Engineer: The target is small ribosomal subunit protein bS6.

Target sequence: MRSYEIMFAINPQLEDKELDSLLDKVKKLITEAKGEITKTNKWGKRKLAYEIKDFTDAIYVVLNFSVDEKIIAELERVIKLEERVIRYLLTLKDKEKIQNKDS

Starting binder sequence: PFYYLEELKPLVENARQSEDLDDVYTFAFAVRFIGLNALEGLEILRREGKVSEEVLREAREAVRNAMELAQAAVERREREAAQ

The two are predicted to dock like this:
Amino acid sequence: MRSYEIMFAINPQLEDKELDSLLDKVKKLITEAKGEITKTNKWGKRKLAYEIKDFTDAIYVVLNFSVDEKIIAELERVIKLEERVIRYLLTLKDKEKIQNKDS
Amino acid sequence: PFYYLEELKPLVENARQSEDLDDVYTFAFAVRFIGLNALEGLEILRREGKVSEEVLREAREAVRNAMELAQAAVERREREAAQ
């Protein structure tokens, strides 16, 4: 189990119900793999720094979750196929296993 | 126009001011996400001849600096939470 954070830039034309359905699809992949959704932050519609795929805005959502790292490849594969997701970024938040070379 | 700096600056400040470590992580993450997206867009414009190499270089430095400030805020708050 590792802790992750993912941020989505989502098609701004989605209605709330469609947005919730999309997020539930992603959350279900995590929970079915015995992961946990620890926080959902809907930041709402924000202007993009640069026009992407003819969008000047996006709905931003941040999910915090934990799941077995083996699930991450499948999760990203599903997200990459989702046309309603304009961009995403996934990062590992787990610092407990950081082992740096000593100076 | 390069309004991405107007978006990044408040996010860096929010990361530095937040007392909740999870919020600090989220603001720092947003700095990285927005910054990297802006650089990708500027690179496309540079290849099209609409942005100079110097402007792109300055943008890369500005984004890197914002990310470093946000990461420092993360590390500071982590040390405080560990006490």

Analyst: Every structure and outcome here is a model's prediction rather than an experimental result.

Engineer: Is the binder's G41Y variant predicted to bind more strongly or more weakly than the starting design?

Analyst: Much more weakly. The binder's Gly41, in helix 2, only grazes the target's loop residue Tyr50, and with tyrosine in its place there is no reliable binding pose. Glycine has no side chain, so it may allow a close approach that a ring obstructs. The starting design remains the incumbent.

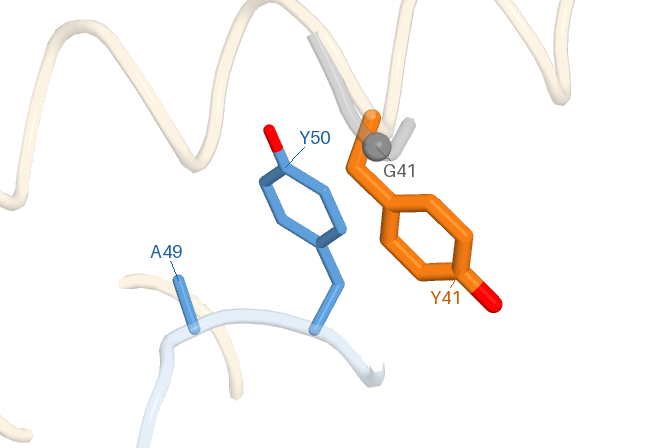
G41Y near the target's Ala49 and Tyr50, with the old residue in gray, the new side chain in orange and target residues in blue. In every panel, a dashed line is a polar contact in that particular model; the discussion ignores those that don't recur across predictions.

Engineer: Quick check on D22I with F29S: a predicted gain, loss or wash?

Analyst: A loss. In the incumbent's helix 2, Asp22 forms a salt bridge with target Lys93, while Phe29 lies against target Glu5, Ile6, Met7, Leu89 and Thr91. The variant cannot be placed with confidence. Removing the charge or the hydrophobic bulk could each hurt, and this pair does not separate them.

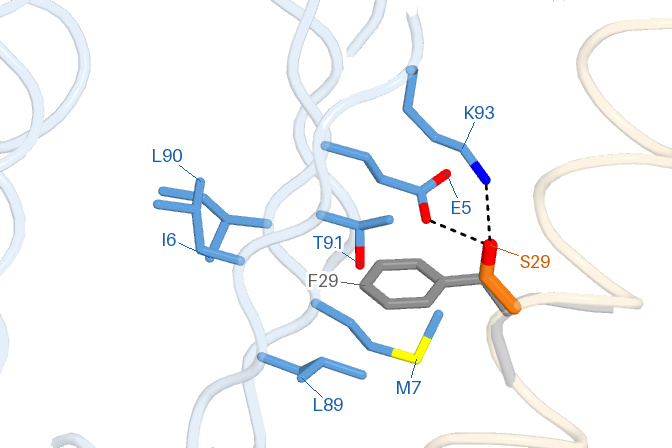
F29S beside target residues including Glu5, Met7, Leu89 and Thr91.

Engineer: Up, down or flat: where does G41I send predicted binding?

Analyst: Down. Glycine's light touch on the target's Tyr50 gives way to an uncertain pose. Isoleucine is smaller than tyrosine and still loses, which suggests there is little spare room here.

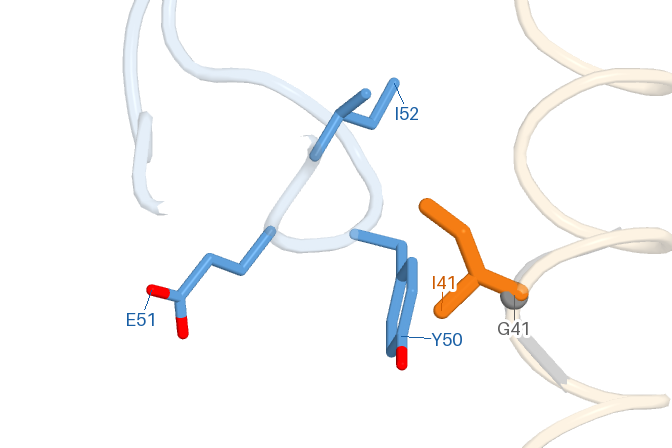
G41I overlaid on the incumbent's pose, near the target's Tyr50, Glu51 and Ile52.

Engineer: How does Y25A affect the computed favourability of binding?

Analyst: It goes down. The binder's Tyr25, in helix 2, rests against the target's Lys93, and the alanine variant has no dependable pose. A methyl group may be too short to reach this part of the target.

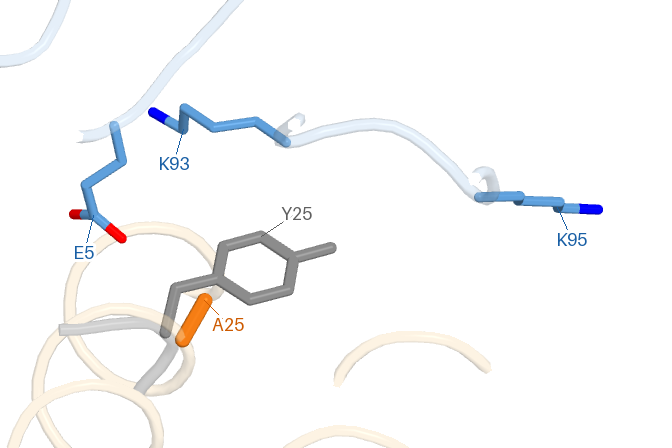
Y25A with the target's Glu5, Lys93 and Lys95.

Engineer: Which better describes F29W in the predictions: a stronger binder than the incumbent, or a weaker one?

Analyst: A far weaker one. The binder's Phe29 covers the target's strand surface around Met7, Leu89 and Thr91, but no convincing complex emerges with tryptophan. Both residues are hydrophobic, so the larger ring's size or shape is the likelier problem.

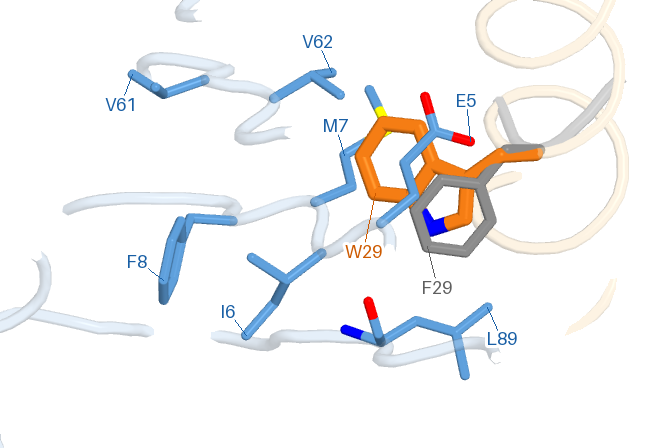
F29W overlaid on the incumbent's pose, among target residues including Glu5, Met7, Val62 and Leu89.

Engineer: Is E78W an expected gain, loss or wash?

Analyst: A wash, so it is not kept. Neither glutamate nor tryptophan at this position in binder helix 3 makes lasting contact with the target. Elsewhere, the binder's Leu45 loses touch with target Tyr50, at no evident cost.

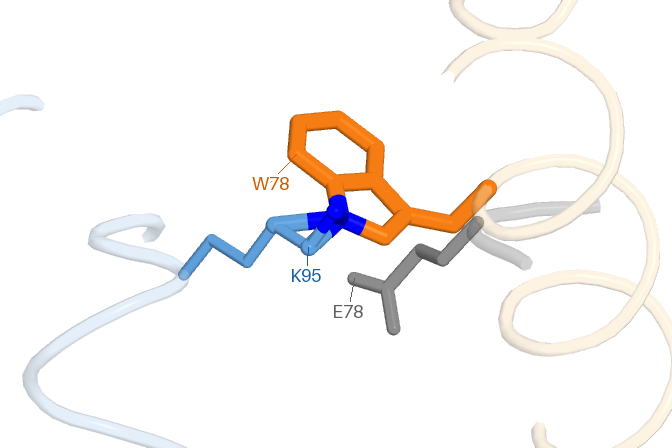
E78W with the target's Lys95.

Engineer: Does modelled binding go up, go down or stay flat with F33W?

Analyst: Sharply down. The binder's Phe33, in helix 2, nestles among the target's Met7, Phe8, Ala9, Tyr60, Arg87, Tyr88 and Leu89. Tryptophan leaves the pose unresolved, plausibly because such a well-surrounded site cannot accommodate an extra ring.

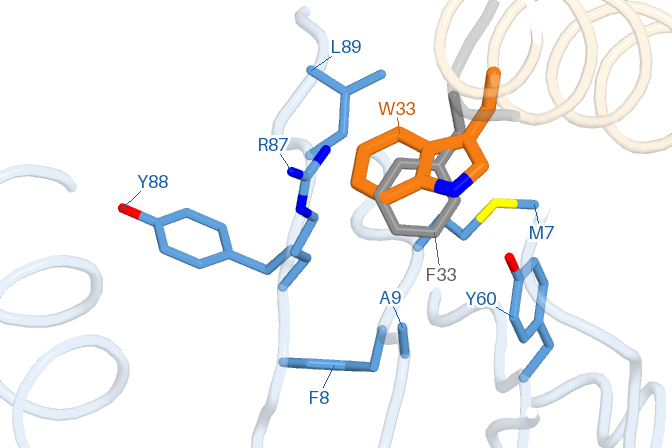
F33W among target residues including Met7, Tyr60, Arg87 and Leu89.

Engineer: What does Y25R do to the predicted favourability of binding?

Analyst: It goes up, and this variant becomes the incumbent. Tyrosine leans on the target's Lys93, whereas arginine just brushes the target's Glu5. A long, positive side chain near that acidic residue may suit the site in a way alanine cannot. No salt bridge appears, though, so the contacts explain little of the gain.

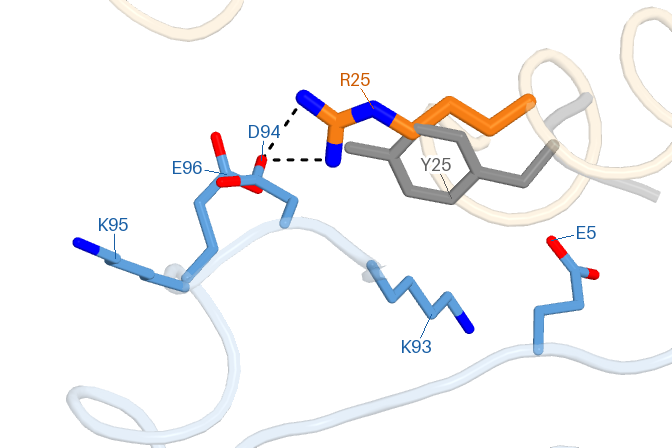
Y25R near target residues including Glu5, Lys93, Asp94 and Glu96.

Engineer: With Y25R carried forward, is F33M expected to make a stronger binder or a weaker one?

Analyst: A much weaker one. Phenylalanine spans the target's strands around Met7, Tyr60 and Leu89, while the methionine variant finds no reliable placement. A flexible hydrophobic chain seems a poor substitute for the flat ring.

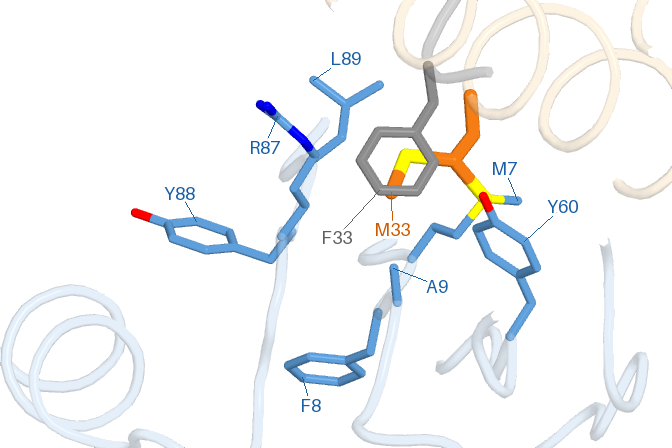
F33M with target residues including Met7, Phe8, Tyr60 and Leu89.

Engineer: L21R together with L42F: a computed gain, loss or wash?

Analyst: A wash, and neither mutation is kept. Both lie in binder helix 2. Position 21 has no persistent target contact before or after, and position 42 gives up only a faint touch on target Tyr50, so little changes at the interface.

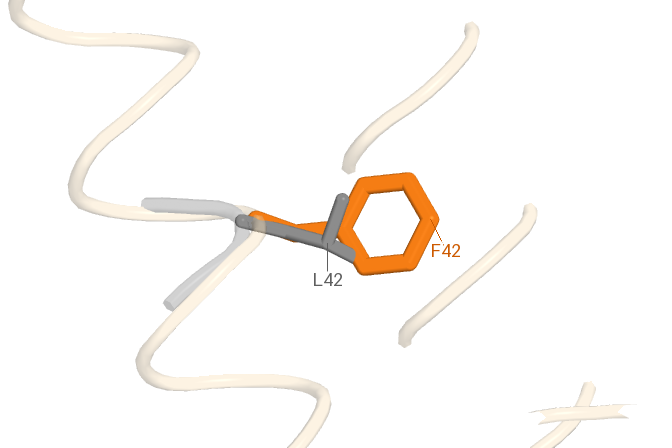
L42F with the incumbent overlaid on the variant's pose and no target residue close enough to draw.

Engineer: Up, down or flat for predicted binding with Y4Q?

Analyst: Down. The binder's Tyr4, in helix 1, sits against the target's loop residue Ala49. Glutamine holds no steady contact, and the binder shifts position. The aromatic ring may help brace this helix against the loop.

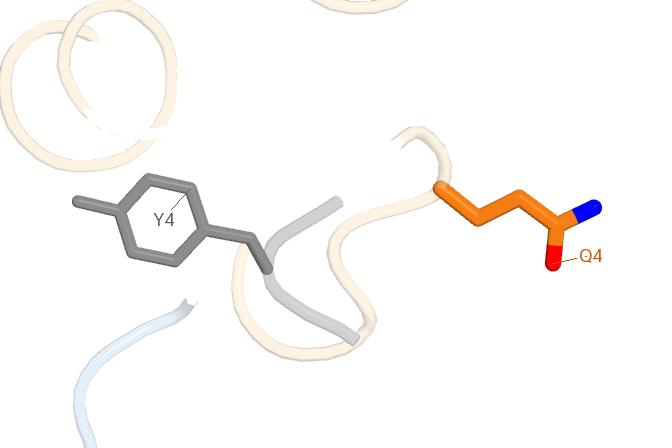
Y4Q with the incumbent overlaid on the variant's pose and no target residue within drawing range.

Engineer: How is the modelled favourability of binding affected by F29L?

Analyst: It rises greatly, and F29L joins Y25R in the incumbent. Leucine keeps phenylalanine's contacts with target Glu5, Met7 and Leu89 but drops those with Ile6 and Thr91. The binder's Asp22 also regains its salt bridge to target Lys93. Given the losses with tryptophan and the serine-containing pair, a medium-sized hydrophobic residue appears to fit best, even though it touches less of the target.

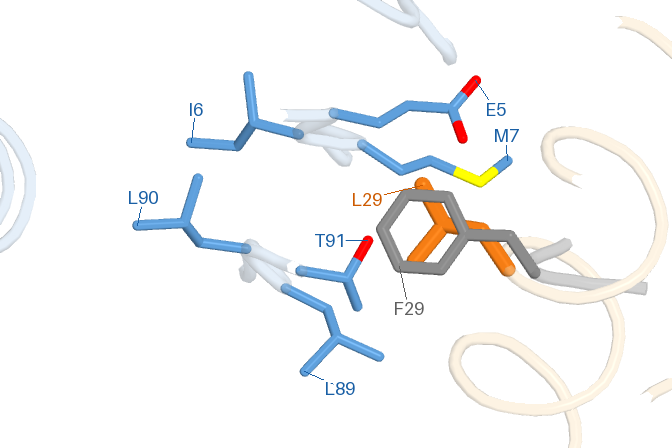
F29L beside target residues including Glu5, Met7, Leu89 and Thr91.

Engineer: On this incumbent, does G41Y give a stronger or weaker predicted binder?

Analyst: A weaker one. This time tyrosine settles against the target's Tyr50, which glycine hardly reaches, and binder Leu29 picks up target Thr91. However, binder Ile34 parts from target Tyr60. The added bulk may buy a local contact at the expense of how the helix sits.

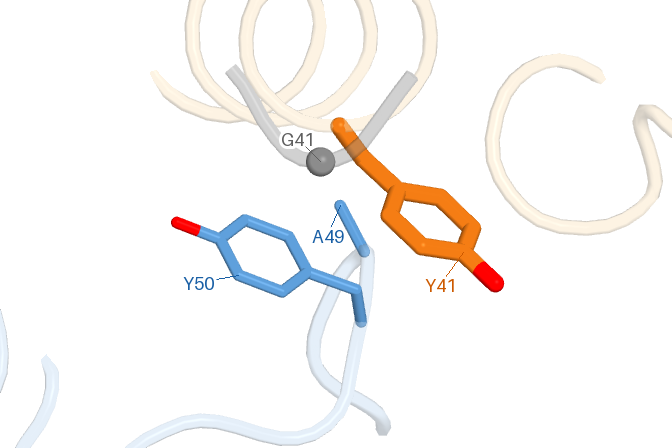
G41Y next to the target's Ala49 and Tyr50.

Engineer: Do the predictions make A30Y with A38I a gain, a loss or a wash?

Analyst: A large loss. In binder helix 2, Ala30 tucks against target Met7 and Trp43, and Ala38 skims target Ala49. With both enlarged, no trustworthy pose remains. Crowding is a reasonable guess, but neither mutation can be blamed individually.

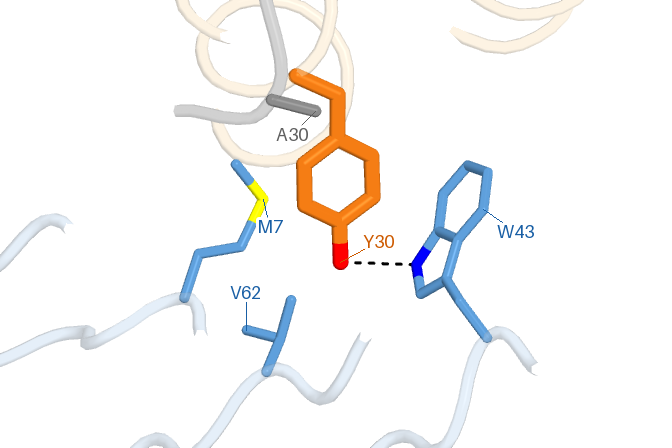
A30Y with the target's Met7, Trp43 and Val62.

Engineer: With the binder's Leu29 in place, is computed binding up, down or flat for F33M?

Analyst: Far down. Methionine retains the target's Met7, Ala9, Arg87, Tyr88 and Leu89 as neighbours, losing Phe8 and adding Tyr60. Such similar contacts do not explain so large a drop. With tryptophan also losing, the site may depend on phenylalanine's particular shape.

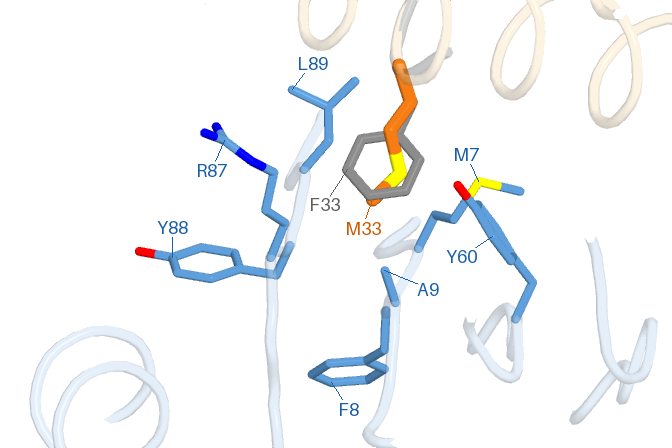
F33M among target residues including Met7, Phe8, Tyr60 and Arg87.

Engineer: What happens to the expected favourability of binding with E7Q?

Analyst: It is essentially unaffected, and the incumbent stands. At this position in binder helix 1, glutamate and glutamine both make only glancing contact with target Lys47, so the negative charge seems to contribute little.

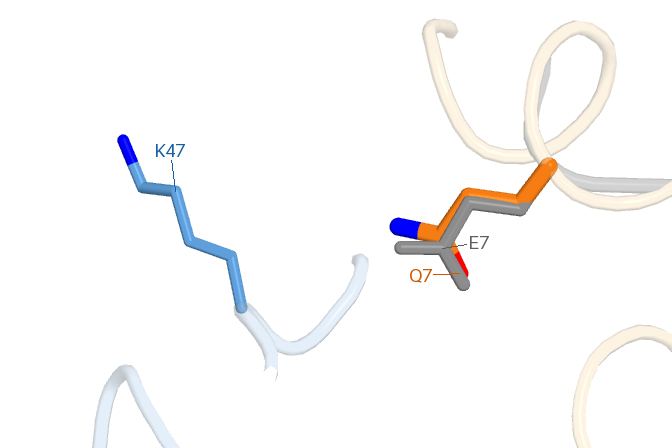
E7Q beside the target's Lys47.

Engineer: Is the variant with E40D and G41L modelled as stronger or weaker?

Analyst: Far weaker. The binder's Glu40, in helix 2, lies against target Tyr50, hydrogen-bonds to it and forms a salt bridge with target Arg87. Aspartate keeps only the bridge. The pose moves, and binder Leu41 meets target Phe55 instead of Tyr50. The shorter acid, the bulkier neighbour or both could be responsible.

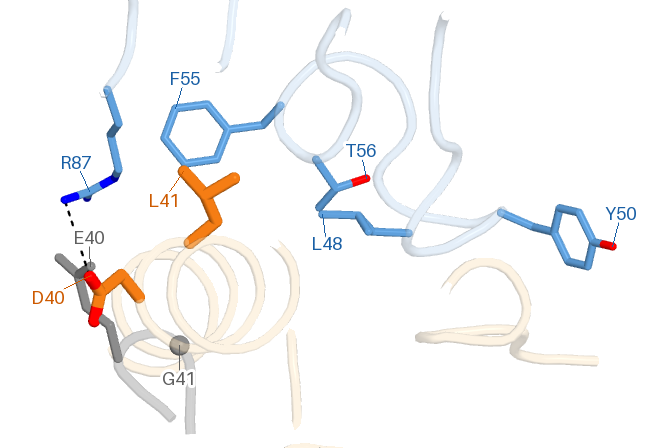
E40D and G41L with target residues including Tyr50, Phe55 and Arg87.

Engineer: Quick check on E7Q with N37Q: a predicted gain, loss or wash?

Analyst: A large gain, and both enter the incumbent. In binder helix 2, Asn37 only grazes target Tyr50 and Arg87. The longer Gln37 rests on target Ala49 and hydrogen-bonds to its backbone and to target Tyr60. Binder Gln7, unlike the loosely touching glutamate, lies along target Lys47 and hydrogen-bonds to the backbone of Lys47 and Leu48.

The pose shifts as well: binder Asp22 swaps target Lys93 for Lys39, while binder Tyr4 and Leu11 leave target Ala49 and Trp43, respectively. Since E7Q alone is neutral, N37Q appears necessary for the gain, though it may work together with Gln7.

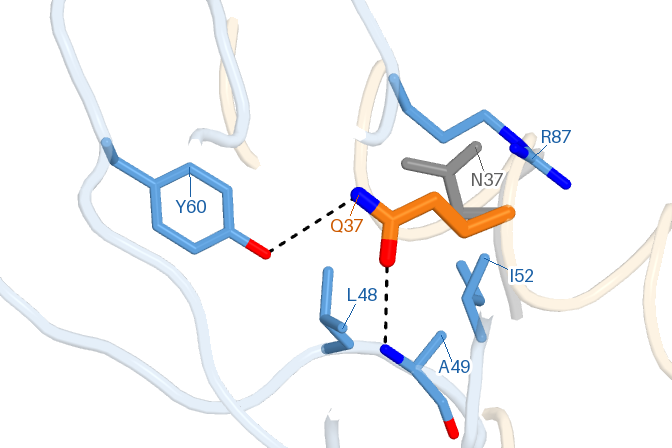
N37Q among the target's Leu48, Ala49, Ile52, Tyr60 and Arg87.

Engineer: Up, down or flat: how does L29W with E40D affect predicted binding?

Analyst: Steeply down. The incumbent's Leu29 fits against target Glu5, Met7 and Val62, and its Glu40 engages target Tyr50 and Arg87. The variant has no credible pose. An oversized ring and a shortened acid both echo earlier losses, but their effects cannot be separated here.

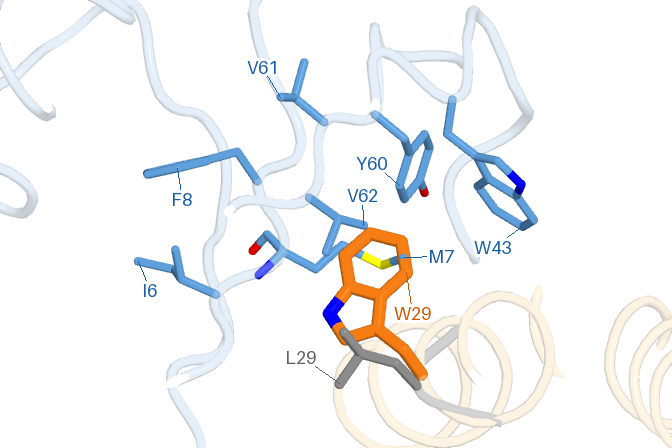
L29W overlaid on the incumbent's pose, near target residues including Met7, Trp43, Tyr60 and Val62.

Engineer: Which design is best overall?

Analyst: The one carrying E7Q, Y25R, F29L and N37Q. It is predicted to bind far better than the starting design, with a confidently modelled interface.

Final binder sequence: PFYYLEQLKPLVENARQSEDLDDVRTFALAVRFIGLQALEGLEILRREGKVSEEVLREAREAVRNAMELAQAAVERREREAAQ

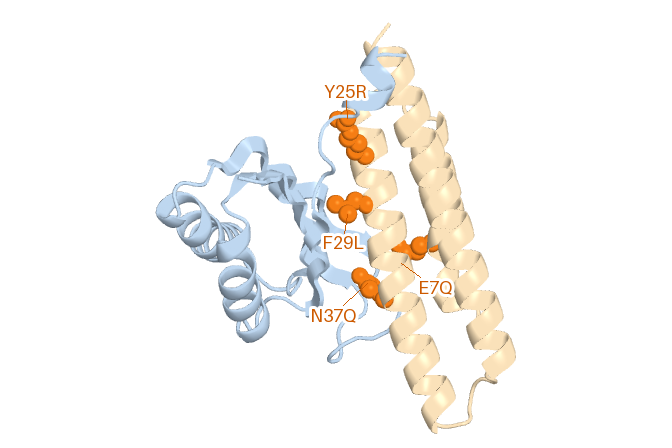
The whole final complex, with the target in pale blue, the binder in pale orange and side chains that differ from the start as orange spheres.

Engineer: What does this target want from a binder?

Analyst: The predictions favour a helix that lays closely sized hydrophobic residues across the target's strands. Binder position 33 prefers phenylalanine, amid target Met7, Tyr60 and Leu89, and position 29 prefers leucine, against target Glu5, Met7 and Val62. The binder's Thr26, Phe27 and Ala30 cover target Trp43, while its Arg32 and Leu36 meet target Leu89, though no variant tests those individually.

Around that core, they favour polar side chains with enough reach: glutamines at binder positions 7 and 37 for the target backbone from Lys47 to Ala49, and glutamate at 40 for target Tyr50 and Arg87. The binder's Asp22 pairs with a target lysine. Tyrosine is preferred to glutamine at binder position 4, and arginine to tyrosine or alanine at 25, although Arg25 is not among the final interface contacts.

On the binder, they disfavour replacing Gly41 with anything bulky, tryptophan at 29, and tryptophan or methionine at 33. Enlarging Ala30 and Ala38, shortening Glu40, and combining D22I with F29S also look unfavourable, but that evidence comes only from paired mutations.